Engineer: How does a small helical protein grip a surface where greasy side chains sit among charged ones? That is the problem posed by this mostly helical site on a bacterial DUF4442 domain-containing protein.

The target sequence is: MQNLANAMLKEFGKTEVPMIGFCEPEILKISAEEIAVRIPLNDRTKNHLQSMYIGTLTVGADIAGGLLAFSMIKQMDLPIDLVFKDFKADFLKRPEADVTFRCTEGAKIQKMVQSTMSDGERVTEPIAITAYCPDKFGEEAVATFILTLSLKKRT

The starting minibinder, 66 residues long, is: GQKNDNFFRAVLRILQEDYREAQREVARKGGASPADRELLRSLREDIAAMKRALARQEAAERLRRQ

Computed backbone of the complex, before any changes:
């Protein structure tokens, strides 16, 4: 699962969304329940203050919030459209090292996919993502995100 | 999509390259650790899954052309 997810992310970032590819994200863990994605802090991803650029943080949250659903939909060849309705962020500490973006809401996402297929009604739920810099702050959050995931079966 | 290179085929190439790199690393250090064996096993599983997906996709394409 992890190797396949990384290969899909690499190809997707190369051919479909170059901004994702530019950040060189790496999936550190992926299961039915959770995902952890790391984006390196370097010349491509930093801001003028040597912290991770807000746009890069957005890319990391986007991947962490969407990839579990995307992977389920793609692997099961489901006719489901995926969008984010909104994006909220709270910045707590300066991300002065590589950033890991984690989502542990796989069970909620799985239920959303199942419900969408079962009755075809649009399903919309907030998905929480936490970002942290393990090399500098250990397990303390540097940012938190709420992305509102919306799934709709194609007719 | 249909206008570009096949996405699943490109993903398969990436996995196969990763598998070959893992094999080279095992050879370079003279043996496989438990982590190396798990990595190779997991890559073989993912490669097999992607080959099945490609076979299904290609079969579906042939039917559409008929």
């Amino acid at each position: 699962m992890q190797n396949l997810a990384n290969a899909m992310l690499k190809e997707f970032g190369k051919t479909e969304v170059p901004m994702i590819g530019f950040c060189e994200p790496e999936i550190l863990k992926i299961s039915a329940e959770e995902i952890a994605v790391r984006i390196p802090l370097n010349d491509r991803t930093k801001n003028h203050l040597q912290s991770m650029y807000i746009g890069t943080l957005t890319v990391g949250a986007d991947i962490a919030g969407g990839l579990l659903a995307f992977s389920m939909i793609k692997q099961m060849d489901l006719p489901i459209d995926l969008v984010f309705k909104d994006f909220k962020a709270d910045f707590l500490k300066r991300p002065e090292a590589d950033v890991t973006f984690r989502c542990t809401e796989g069970a909620k996402i799985q239920k959303m996919v199942q419900s969408t297929m079962s009755d075809g009604e649009r399903v919309t739920e907030p998905i929480a993502i936490t970002a942290y810099c393990p090399d500098k702050f250990g397990e303390e959050a540097v940012a938190t995100f709420i992305l509102t995931l919306s799934l709709k079966k194609r007719t | 999509g249909q206008k570009n290179d096949n996405f699943f085929r490109a993903v398969l190439r990436i996995l196969q390259e990763d598998y070959r790199e893992a094999q080279r690393e095992v050879a370079r250090k003279g043996g496989a650790s438990p982590a190396d064996r798990e990595l190779l096993r997991s890559l073989r599983e993912d490669i097999a899954a992607m080959k099945r997906a490609l076979a299904r996709q290609e079969a579906a394409e042939r039917l559409r052309r008929q």

Analyst: It has to cover the nonpolar atoms while leaving polar groups with partners or access to water. Every structure and binding outcome here is computed, and none is measured. Each variant is built on the running best and compared with it.

Engineer: Is the V11L/L39S variant worth pursuing for binding?

Analyst: No, it is predicted to bind worse than the start. Binder V11, in helix 1, rests against target A7, M8 and E11, while binder L39, in helix 2, grazes target N3. The variant has no reliable pose. Leucine may crowd the target helix, but the substitutions cannot be judged separately.

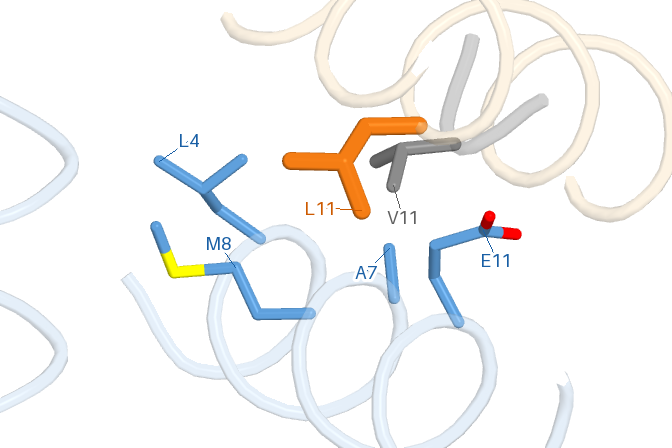
V11L with the old side chain in gray, the new one in orange, and target L4, A7, M8 and E11 in blue. These views use one predicted model apiece and draw its polar contacts as dashes; the text goes by what most predictions agree on, which may be fewer bonds.

Engineer: Is it true that F7N/S42L would leave binding unaffected?

Analyst: No, predicted binding drops. The pair removes a helix 1 ring lying against target M8, E11, F12 and K74, and a helix 2 hydroxyl that hydrogen-bonds to target N3. Either loss could matter, and the variant's placement is too uncertain to show new contacts.

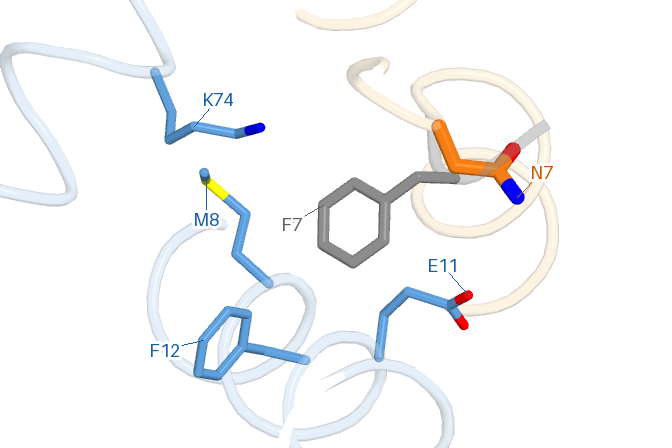
F7N with target M8, E11, F12 and K74.

Engineer: Say what G1S does to the interaction.

Analyst: It greatly tightens the modelled interaction and becomes the running best. Glycine at the binder's N-terminal tip has no stable contact, whereas serine hydrogen-bonds through its backbone to target D77. Binder N4 also gains contacts with target K74 and D77, and binder F8 with target M8. Serine is less flexible, so it may settle this whole end.

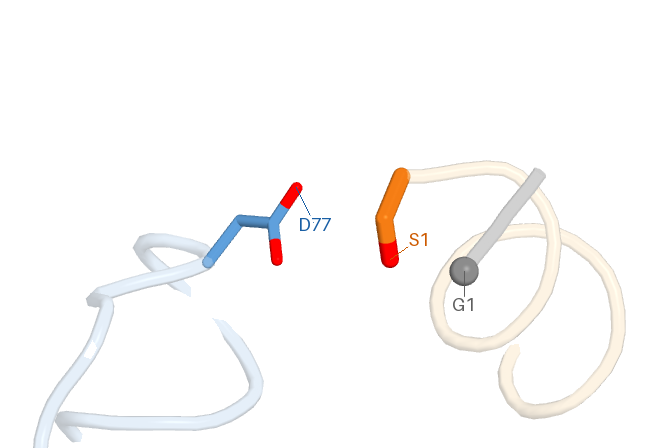
G1S beside target D77, with the old binder laid onto the new pose.

Engineer: If you tried F7I/F8D, what would you anticipate?

Analyst: A large decline in predicted binding. The two helix 1 rings together cover target M8, E11, F12, K74 and Q75. Isoleucine only brushes target K74, aspartate finds no lasting partner, and hydrogen bonds from binder S1 and N4 disappear. Lost aromatic surface is the likely cause, though neither ring's share is isolated.

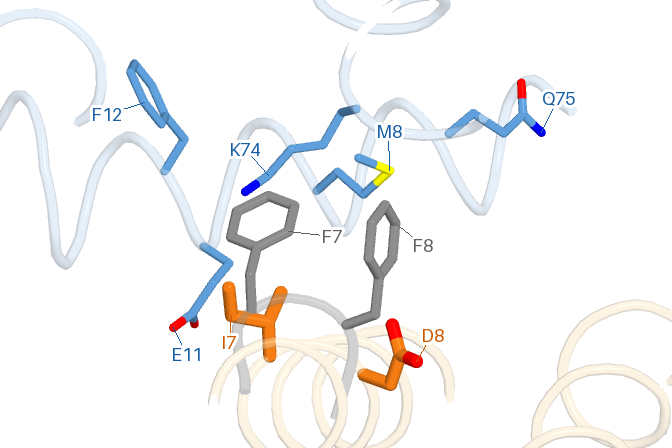
F7I/F8D with target M8, E11, F12, K74 and Q75.

Engineer: Is D5V worth pursuing?

Analyst: Yes, it is predicted to bind better, and it carries forward. Neither residue at this helix 1 position holds a target contact. Elsewhere, binder F7 reaches target F70, and binder D46 trades a hydrogen bond to the target L4 backbone for one to target N3. The benefit seems indirect, and the contacts leave its cause open.

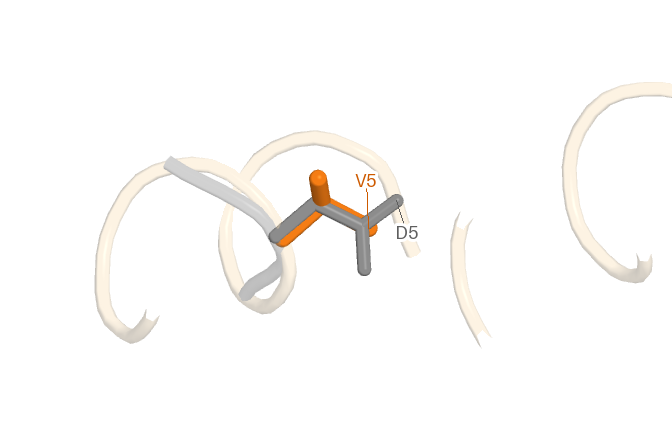
D5V, with no target residue close enough to be drawn.

Engineer: Would N4A leave binding unaffected?

Analyst: No, computed binding falls sharply. Binder N4, early in helix 1, hydrogen-bonds to both the backbone and side chain of target K74 and lies against target D77. Alanine has no amide and keeps none of this. Binder S1, F7 and F8 also lose contacts, suggesting that asparagine positions its neighbours.

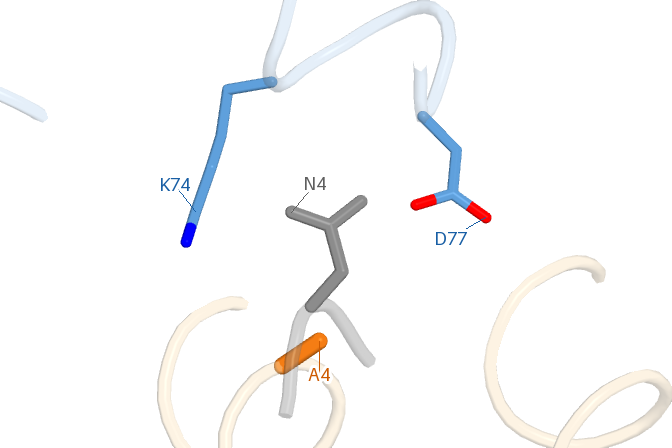
N4A with target K74 and D77.

Engineer: What does I14M do to the interaction?

Analyst: It loosens the predicted interaction. Both side chains reach from helix 1 to target A7, K10 and E11, but the losses elsewhere include the salt bridge from binder D18 to target K10. Branched isoleucine may hold the local geometry better than flexible methionine.

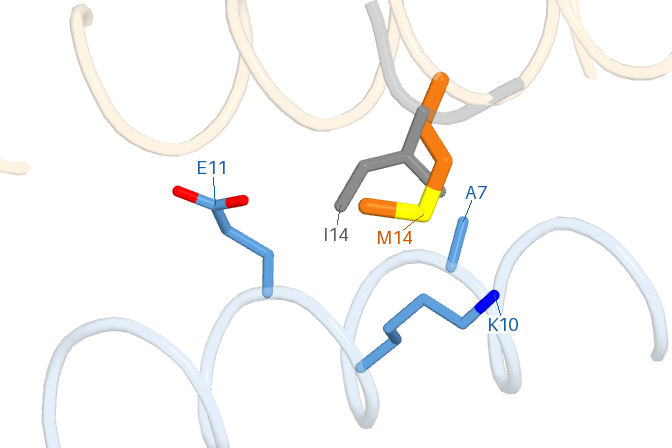
I14M with target A7, K10 and E11.

Engineer: What would you anticipate from K3A/F8E?

Analyst: A decline in modelled binding. Binder K3, in helix 1, gives up only a faint contact with target E16. At binder position 8, glutamate merely skims target M8, K74 and Q75, where the ring sits snugly. Putting charge in place of nonpolar packing is plausibly costly, although K3A may contribute.

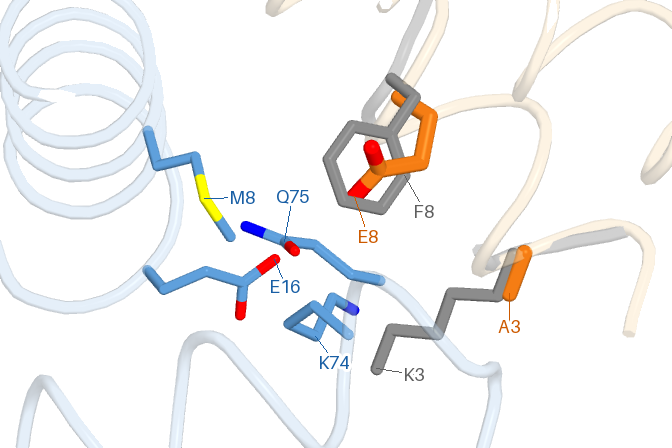
K3A/F8E with target M8, E16, K74 and Q75.

Engineer: Is the L39R variant worth pursuing?

Analyst: Not for binding, which is predicted to stay about the same, so the running best stands. Leucine hardly reaches target N3, and arginine makes no persistent contact. This peripheral position appears to have little to lose.

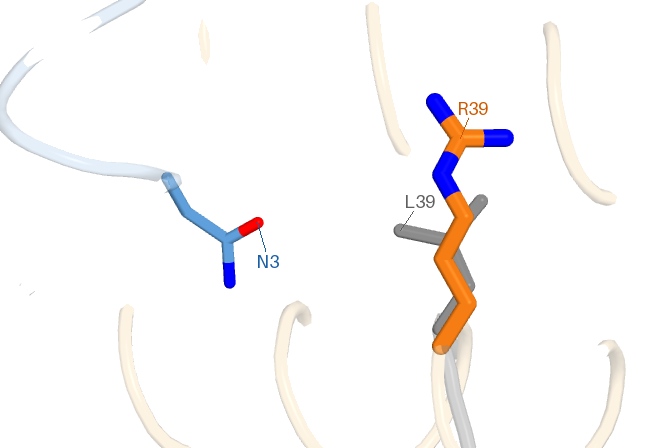
L39R with target N3.

Engineer: Is it true that N4S would leave binding unaffected?

Analyst: No, predicted binding drops steeply. Serine just grazes target K74 and D77, without asparagine's hydrogen bonds, and binder S1, F7 and F8 lose the same contacts as with alanine. Polarity alone seems insufficient, so the amide's reach and geometry probably matter.

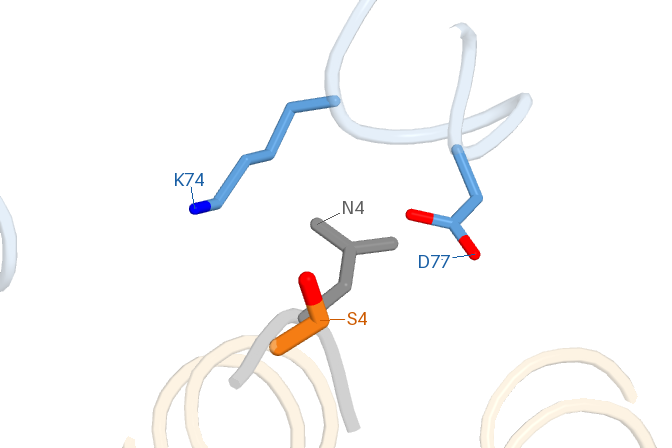
N4S with target K74 and D77.

Engineer: Say what L15M/L39R does to the interaction.

Analyst: It tightens the computed interaction, and both substitutions carry forward. Binder L15, in helix 1, contacts target N3 and A7. Methionine adds target L4, although binder M50 loses its packing there. Binder R39 has no steady partner and is neutral alone, so the gain likely comes from methionine's longer, more adaptable chain.

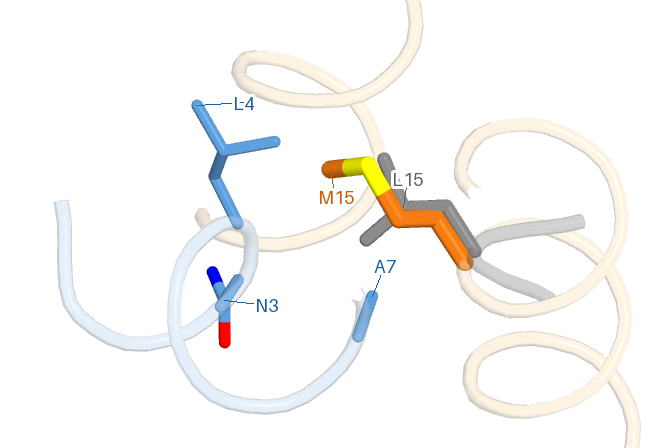
L15M with target N3, L4 and A7.

Engineer: If you tried A53I, what would you expect?

Analyst: Essentially no change in predicted binding, so it is not kept. Isoleucine extends from helix 2 to target Q75, which alanine does not engage, while binder F7 exchanges target F70 for F12. An added contact need not bring a net benefit.

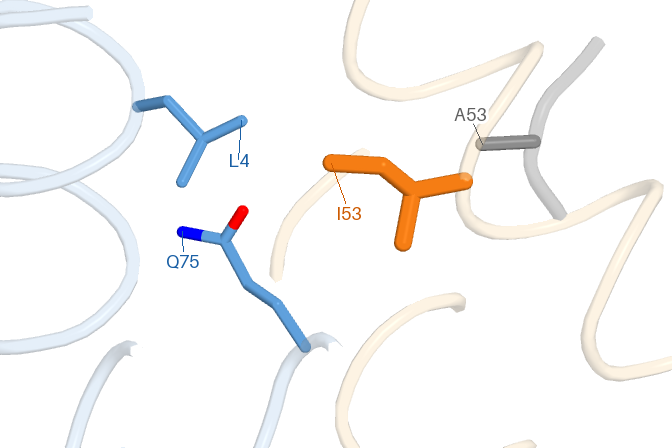
A53I with target L4 and Q75.

Engineer: Is M50A/A53I worth pursuing?

Analyst: Yes, it is predicted to bind better and becomes the running best. Binder I53 again meets target Q75, while position 50, also in helix 2, only skims target L4 before and after. Binder K3 gains a salt bridge to target E16, and binder D18 loses its bridge to target K10. Since A53I alone is neutral, trimming methionine appears to help, either by itself or together with isoleucine.

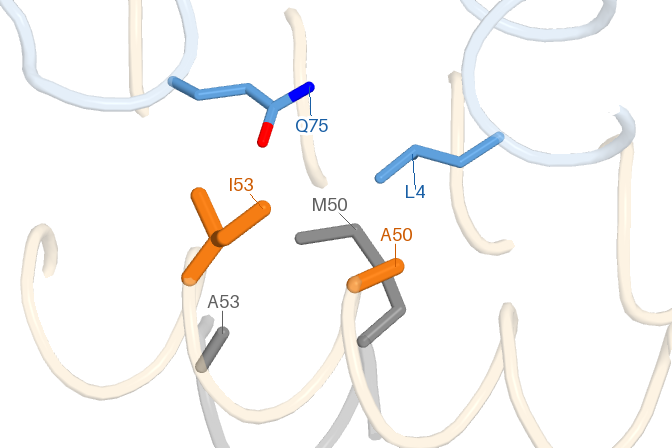
M50A/A53I with target L4 and Q75.

Engineer: Would V11F/I53S leave binding unaffected?

Analyst: No, expected binding drops greatly, and no dependable pose emerges. A bulky ring may not fit where valine meets target A7, M8 and E11, which would agree with the V11L variant. But serine also removes the side chain resting on target Q75, so the cause remains unresolved.

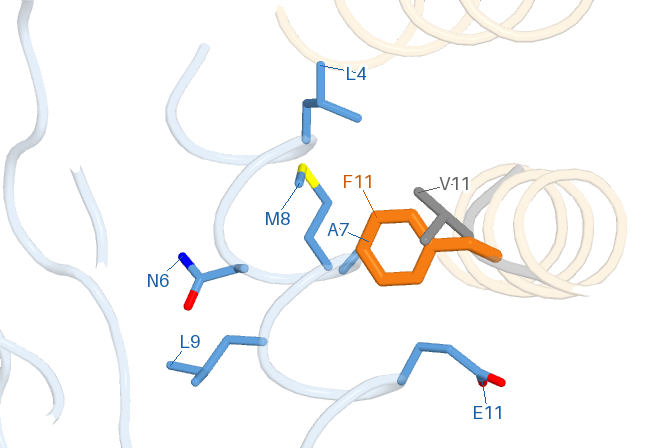
V11F laid onto the earlier design's pose, with target L4, N6, A7, M8, L9 and E11.

Engineer: What does K3N do to the interaction?

Analyst: Nothing notable. The modelled interaction holds, and lysine stays. Asparagine loses the salt bridge to target E16 and forms nothing lasting in its place. That ion pair may be worth little because water competes for both charges.

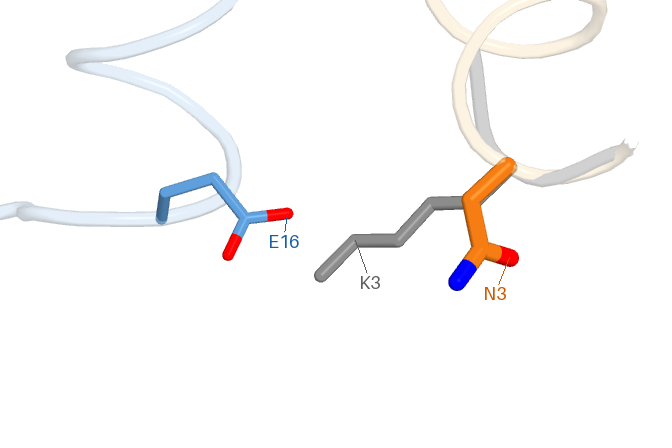
K3N with target E16.

Engineer: What outcome would you anticipate for Q57H/L63A?

Analyst: Essentially unchanged predicted binding, so neither helix 2 substitution is kept. Binder Q57 hydrogen-bonds to the backbone of target K74 and Q75. Histidine retains the Q75 bond and leans on target D77, while nearby hydrogen bonds rearrange, perhaps balancing out. Binder position 63 has no stable contact either way.

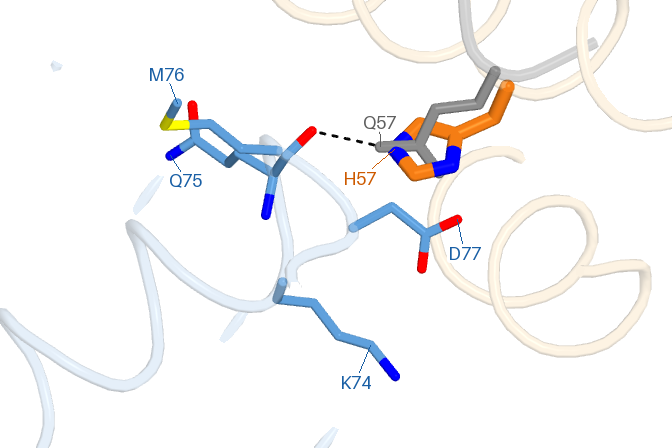
Q57H with target K74, Q75, M76 and D77.

Engineer: Is the D18E/D46Y variant worth pursuing?

Analyst: No, it is predicted to bind far worse. Binder D46, in helix 2, hydrogen-bonds to the backbone of target M1, N3 and L4 and to the N3 side chain. Of these bonds, tyrosine keeps only that to M1. Binder E18, in helix 1, turns a glancing contact with target K10 into a salt bridge. Losing the carboxylate at 46 plausibly outweighs that, though neither substitution is isolated.

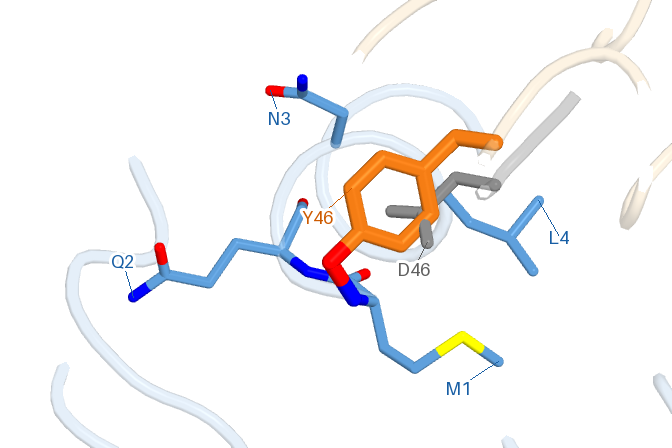
D46Y with target M1, Q2, N3 and L4.

Engineer: Is it true that A10G/D46E would leave binding unaffected?

Analyst: Yes, predicted binding is essentially unaffected, and the running best stays. Glutamate preserves aspartate's hydrogen bonds and adds the target Q2 backbone, while glycine in helix 1 thins the contact with target E11. Either carboxylate seems to suit the exposed backbone NH groups at the start of a helix, although opposing effects could be cancelling.

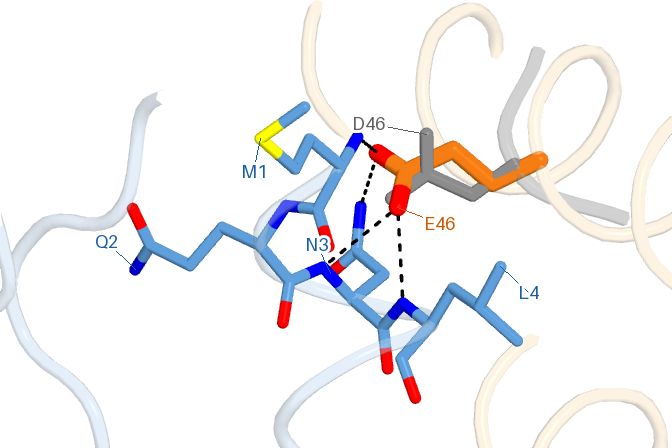
D46E with target M1, Q2, N3 and L4.

Engineer: Which design is best overall?

Analyst: The one carrying G1S/D5V/L15M/L39R/M50A/A53I. It is predicted to bind far better than the start, with a confidently modelled interface.

Its sequence is: SQKNVNFFRAVLRIMQEDYREAQREVARKGGASPADRERLRSLREDIAAAKRILARQEAAERLRRQ

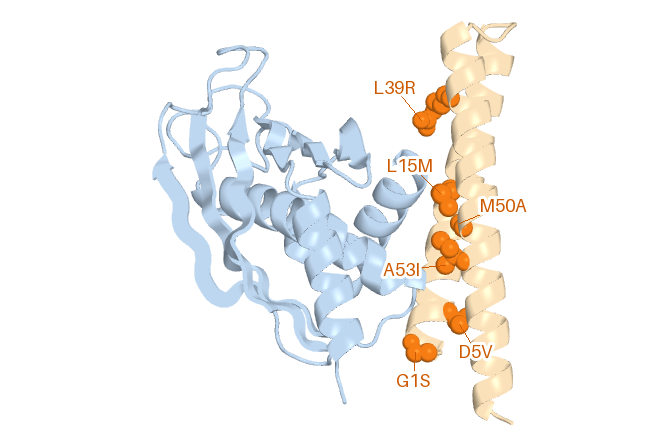
The final complex, with the target pale blue, the binder pale orange, and side chains that differ from the start as orange spheres.

Engineer: What does this target want from a binder?

Analyst: The predictions favor a nonpolar face on binder helix 1, with aromatic F7 and F8 over target M8 and K74, compact V11 and branched I14 against target A7, and M15 reaching target L4. Polar anchors flank that face. At one end, the amide of binder N4 holds target K74, and binder S1 meets target D77. At the other, a carboxylate at binder position 46 caps the target's first helix, with binder S42 bonding to target N3. The predictions also favor binder V5 over aspartate, and A50 paired with I53, while binder positions 3 and 39 tolerate some change.

They argue against shortening binder N4 or putting methionine at 14. With less certainty, because the evidence comes from paired substitutions, they also disfavor enlarging V11, replacing the rings at 7 and 8, or giving up the carboxylate at 46.